Minibinder variants against archease

The target was archease from Methanobacteriaceae: MKNENKTYEYFDVTADIGICAYGKTIEKSFQNAALATFEIITDIKDVKPKLEKQIKIQSEDLQALLYDWITELIILLEAEQFISKEYILKITKVDKGYELEATLNGELYDTMIHSYKTEVKAITYHKMEIKKDGCGYKLQFILDL

The starting design was a 78-residue minibinder: MKLRIYIVPYKRDDDDKPPFQYERLGTIKFETDDLEEAKKKVEEIAEELEKEGIKYGILLIANNDKTGKKVYKLKKKN

Predicted complex (target, then binder):
Amino acid sequence: MKNENKTYEYFDVTADIGICAYGKTIEKSFQNAALATFEIITDIKDVKPKLEKQIKIQSEDLQALLYDWITELIILLEAEQFISKEYILKITKVDKGYELEATLNGELYDTMIHSYKTEVKAITYHKMEIKKDGCGYKLQFILDL
Amino acid sequence: MKLRIYIVPYKRDDDDKPPFQYERLGTIKFETDDLEEAKKKVEEIAEELEKEGIKYGILLIANNDKTGKKVYKLKKKN
């Protein structure tokens, strides 16, 4: 597989946007899904890792975990104005599904520093796929704009 | 319709000026087919926080659990 240098890419869906996020580990692919999502919202290069937040998510399967992961990041922006940039993630299989623990580093949204490009309303299950091959993981999903 | 519900109460800064240092008081996640159940839960949390004298916000998000699309959002503050 020859896409090991790629972290994520976009594909067009009518009125929405599709993401393919890649990683050698499931954790790295989730990190890159988050980066791809925030790059739609703002220029992530202008976000500095000044503040730290910790989150824990438990979901019934990996697709639900991806859904809840991106939803949590949207909630952080909506409720706390927090834009995440750097991630330390651990995903563990548990009796009733999966658990994700994350340390997030980022900063509060500041209109003097950060652009506002596009609102992301939700992640959707439309065309959602999580695949593993010899090169690692590929996460495919569509964001509702 | 089965809904995936997120209820996120948080403590607000006294003057709501940037940079915001809101403190999350927890996250409640559950599924229901009754949006009014979720709204009732928000009001119960709000009453408790008001009795404590806490300056709060509560975010409610309800998404269609099958499609993932957002169905409802509410932001409540004292």

All structures and binding outcomes here are computed predictions, with no affinity measurements behind them.

The first variant was L59N. Binder L59, in strand 3, rested against the target's helical residues I75 and E78. The mutation was predicted to strongly disfavor binding, and the starting design remained the running best. No reliable pose emerged, probably because a short polar amide could not replace leucine's hydrophobic cover over I75.

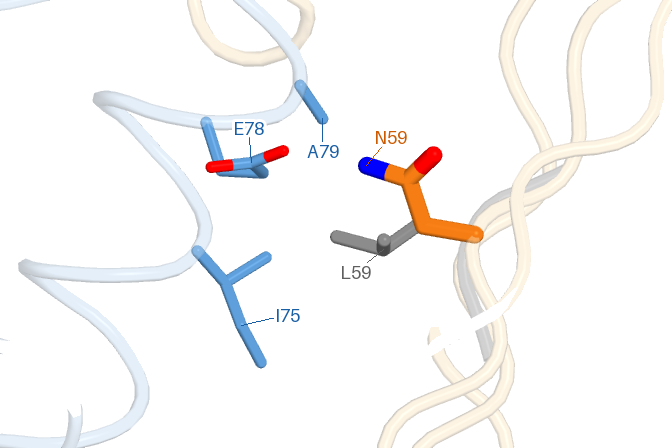
L59N near target I75, E78 and A79, with the old side chain gray, the new one orange and target residues blue. In every panel, a dashed line is a polar contact in that particular model; the text follows the consensus of the predictions, so the two can differ.

N63R changed a strand 3 asparagine that hydrogen-bonded to target Y67. Binding was expected to be much weaker than the running best's. The binder docked differently, with R63 forming a salt bridge to target E72 and lying against I75. The long arginine may have been unable to fit the original arrangement.

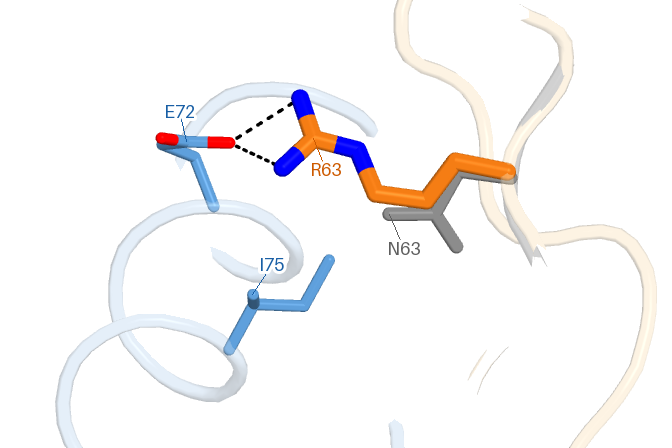
N63R with target E72 and I75.

R24Y replaced a loop arginine that formed salt bridges with target E72 and E80. The substitution reduced predicted affinity. Y24 hydrogen-bonded to E72 and leaned on L76 and E80, while binder Y6 reached target Y67 and binder T27 bonded to E72. These gains apparently did not repay the loss of positive charge beside the glutamates.

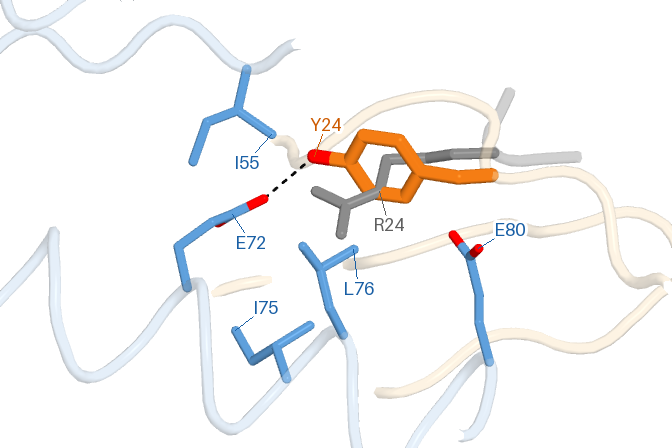
R24Y among target I55, E72, I75, L76 and E80.

Y6L altered a strand 1 tyrosine that hydrogen-bonded to target D68 and covered T71 and I75. The variant's computed binding was judged far worse. L6 kept only I75. Binder K69 gained target T124, but binder R4 lost its salt bridge to E60, and K29 lost its backbone bond to Q58 and its packing against D68. The tyrosine's ring and hydroxyl likely steadied this whole region.

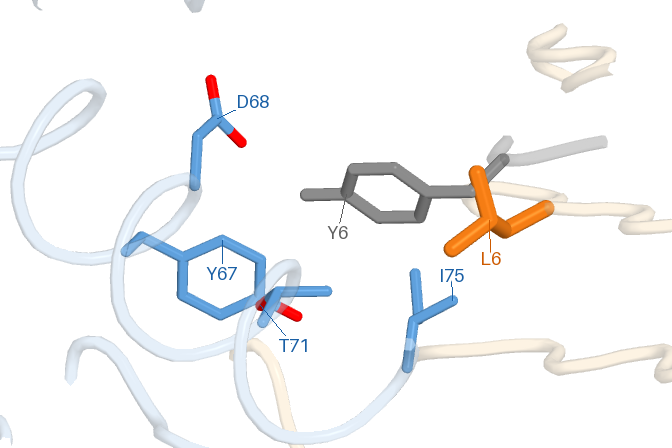
Y6L facing target Y67, D68, T71 and I75.

F20N/N63Q changed both the loop phenylalanine resting on target Q81 and the asparagine bonded to target Y67. Predicted binding fell sharply. The variant had no dependable pose. Losing the ring or lengthening the amide could each have hurt, and their effects could not be separated.

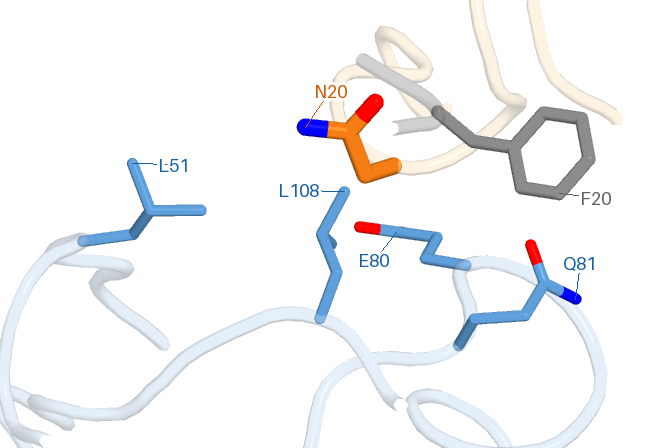
F20N near target L51, E80, Q81 and L108.

E31L/N63R removed a strand 2 glutamate lying near the like charge of target E60, and again replaced the asparagine bonded to Y67. The pair strongly disfavored binding in the model. L31 made no lasting contact, and R63 again met target E72 and I75 in a different pose. This resembled N63R alone, so removing the possible repulsion evidently offered no rescue.

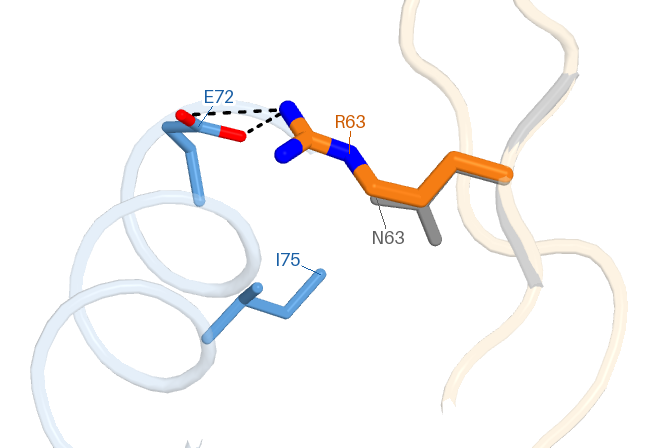
N63R from the double variant, with target E72 and I75.

R4D reversed the charge of a strand 1 arginine that paired with target E60 and D68 and lay against Y67. Expected binding was far weaker than the running best's. D4 had no stable partner and the binder took another pose, plausibly because the acidic patch now repelled this position.

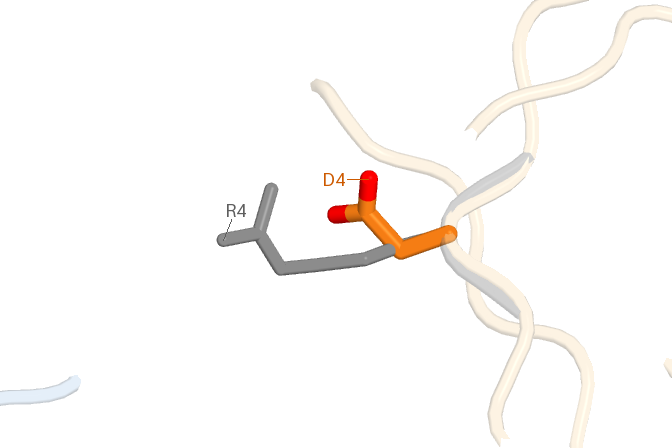
R4D, with no target residue close enough to show.

V8A shortened a strand 1 valine that sat against target I75. The substitution enhanced predicted affinity and became the running best. A8 only grazed I75, but binder Y6 gained contact with target Y67, T27 bonded to E72, and K73 settled against E78, although K75 lost its salt bridge there. The smaller side chain may have let its neighbors seat better on the helix.

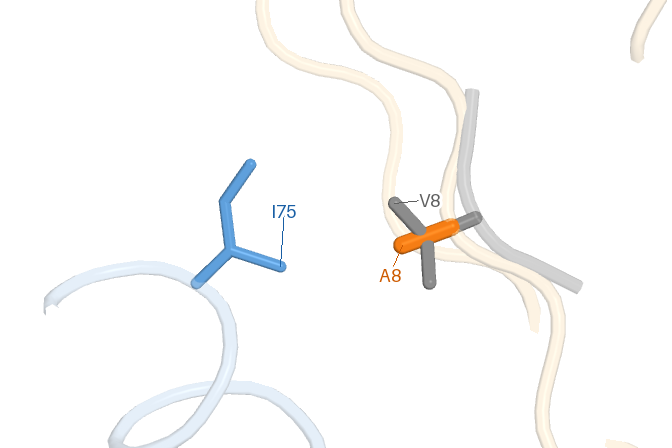
V8A beside target I75.

A8F/T67Y enlarged that alanine at the edge of target I75 and replaced a loop threonine whose backbone bonded to the backbone of target Y125. Against the V8A design, modelled binding was judged much worse. No trustworthy pose was found. Crowding at position 8 would fit the alanine result, but the loop mutation could also have been responsible.

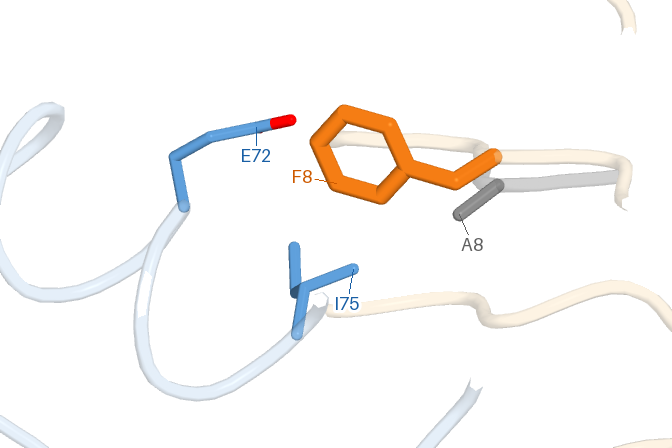
A8F near target E72 and I75.

K29T/E31R changed two strand 2 residues. Binder K29 bonded to the backbone of target Q58 and lay against D68 in a salt bridge, while E31 sat near target E60. Predicted binding went down. In a different pose, T29 merely brushed target E80 and R31 found no steady partner. Loss of the lysine's anchoring was a plausible cause, though neither mutation was tested alone.

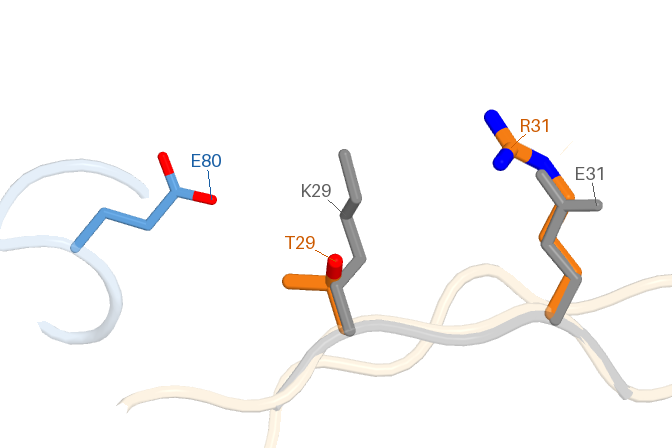
K29T/E31R with target E80.

L59K put a lysine where the binder's leucine met target I75 and E78. It was computed to strongly disfavor binding. As with asparagine, no credible pose resulted. Even with E78 available for a salt bridge, this site seemed to need a more hydrophobic side chain.

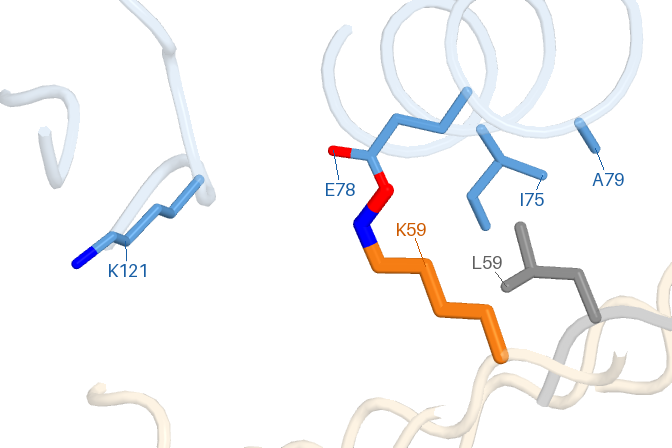
L59K near target I75, E78, A79 and K121.

G57F added a ring at a strand 3 glycine that had no regular target contact. Binding was expected to be stronger, and the V8A/G57F design became the running best. F57 lay against target A79, binder Y10 gained packing and a hydrogen bond with E80, and K75 recovered its salt bridge to E78. Binder Y22 and R24 lost packing against E80, and T27 lost its bond to E72. The ring probably filled unused space over the small alanine.

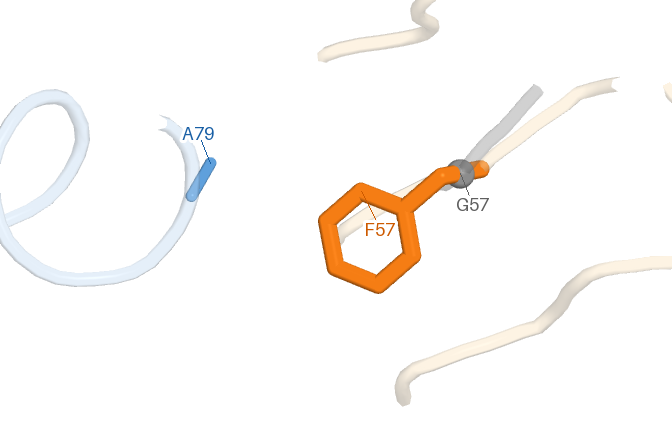
G57F beside target A79.

K70N replaced a loop lysine that lightly touched target K121 and A122. The substitution lowered predicted affinity. N70 rested against K121 and made a backbone hydrogen bond to D144, and binder K69 paired with target D16. However, binder R4 lost target Y67 and L59 lost E78, so the loop's gains may have come at the expense of the strands.

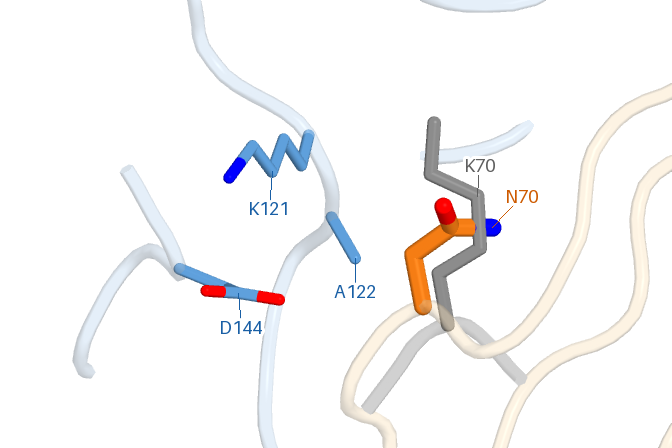
K70N with target K121, A122 and D144.

K66E reversed the charge of a loop lysine that skimmed target Y125. Its computed binding was judged about equivalent, and it was not kept. E66 skimmed Y125 in the same way, suggesting that charge mattered little at this peripheral position.

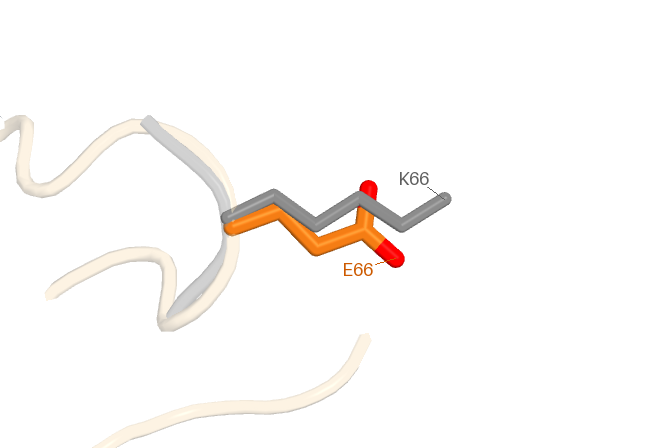
K66E, with no target residue near enough to draw.

Y10N replaced the strand 1 tyrosine that covered target A79 and E80 and hydrogen-bonded to E80. Predicted binding dropped steeply. N10 scarcely reached A79, and the pose shifted. Binder R4 bonded to target Y125 and F57 moved onto I75 and E78, while K29 lost packing against D68 and L59 against E78. Asparagine was probably too small to hold this end of the helix in place.

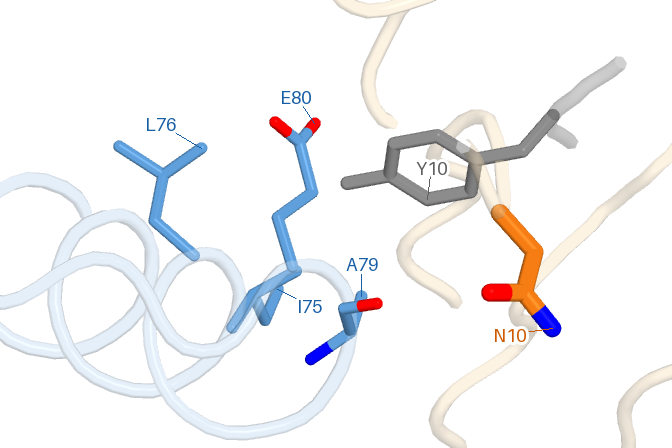
Y10N facing target I75, L76, A79 and E80.

L59Y/I61L changed two strand 3 residues that both contacted target I75, with L59 also meeting E78. The pair favored binding in the prediction and joined V8A/G57F in the running best. Y59 spanned I75, E78 and A79 and hydrogen-bonded to E78, while L61 stayed on I75. Binder F20 gained target L51, K53 and F82, although Y10 lost A79 and K75 lost its packing and salt bridge with E78. Tyrosine plausibly supplied hydrophobic cover along with a polar bond, but neither mutation could be credited alone.

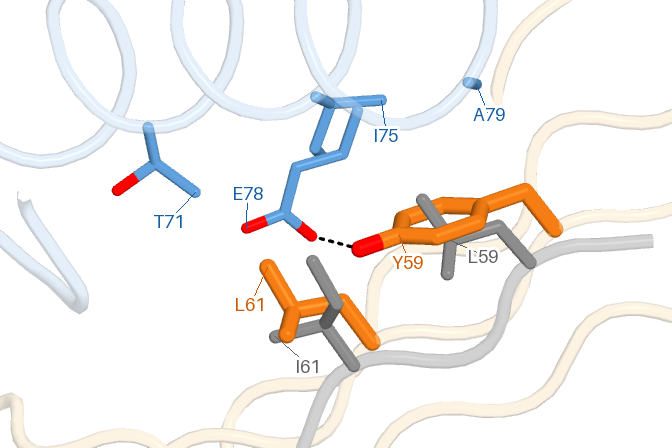
L59Y/I61L with target T71, I75, E78 and A79.

F20K/R24H changed two loop residues. Binder F20 now nestled among target L51, K53, E80, F82 and L108, and R24 paired with E72. Binding was expected to be weaker than the running best's. Neither new residue held a contact, though binder Y10 regained target A79. The lost hydrophobic packing and the lost salt bridge could both have contributed.

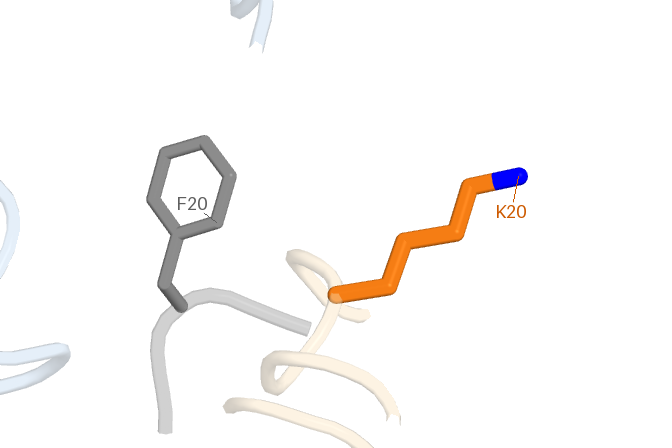
F20K, with no target residue within drawing range.

K73T removed a strand 4 lysine that formed a salt bridge with target E78. The substitution was roughly neutral for predicted affinity and was not carried forward. T73 made no persistent contact. The bridge seemed dispensable, perhaps because other binder residues also engaged E78.

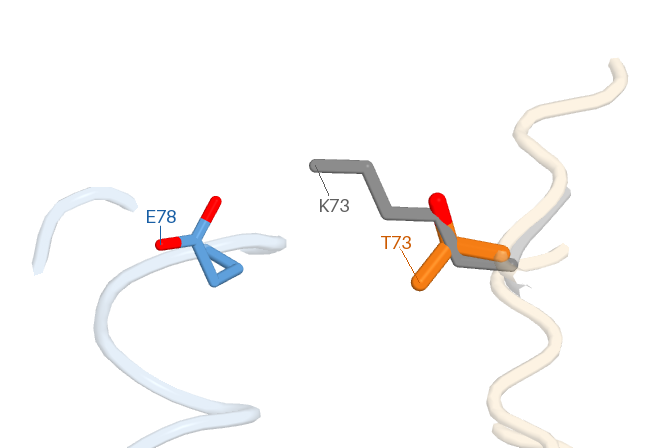
K73T near target E78.

The best design overall carried V8A/G57F/L59Y/I61L. It had a confidently modelled interface and was predicted to bind far better than the start: MKLRIYIAPYKRDDDDKPPFQYERLGTIKFETDDLEEAKKKVEEIAEELEKEGIKYFIYLLANNDKTGKKVYKLKKKN

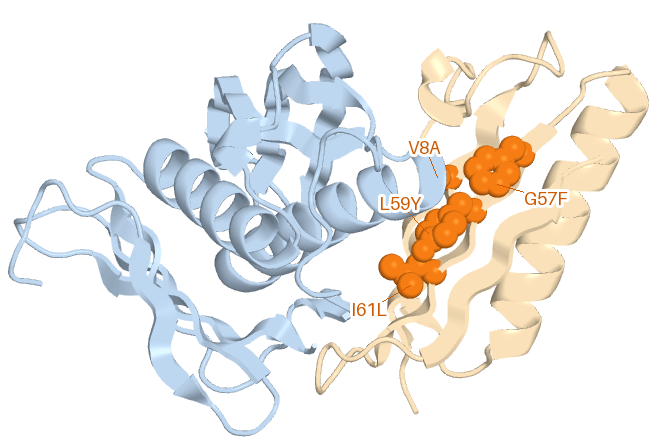
The final complex, with the target pale blue, the binder pale orange and the mutated side chains as orange spheres.

The predictions favored a binder that covered the target helix around T71, I75 and A79 with aromatic and aliphatic side chains. Tyrosines at binder positions 6 and 10 combined that cover with hydrogen bonds to target D68 and E80. Phenylalanine at 57 and the Y59/L61 pair extended it, while position 8 did best with a small alanine. Binder F20 occupied the neighboring patch around target L51, F82 and L108, although it was never changed alone.

Around this core, the predictions favored positive charge facing the target's acids: binder R4 at E60 and D68, R24 at E72 and, less certainly, K29 at D68. They also favored keeping binder N63, bonded to target Y67, and the loop lysine K70, which paired with E78 in the final model. Positions 66 and 73 tolerated the changes tried. The choices to avoid were asparagine or lysine at 59, smaller replacements for the tyrosines at 6 and 10, an acid at 4 and arginine at 63. New contacts did not reliably improve predicted binding when established ones were lost.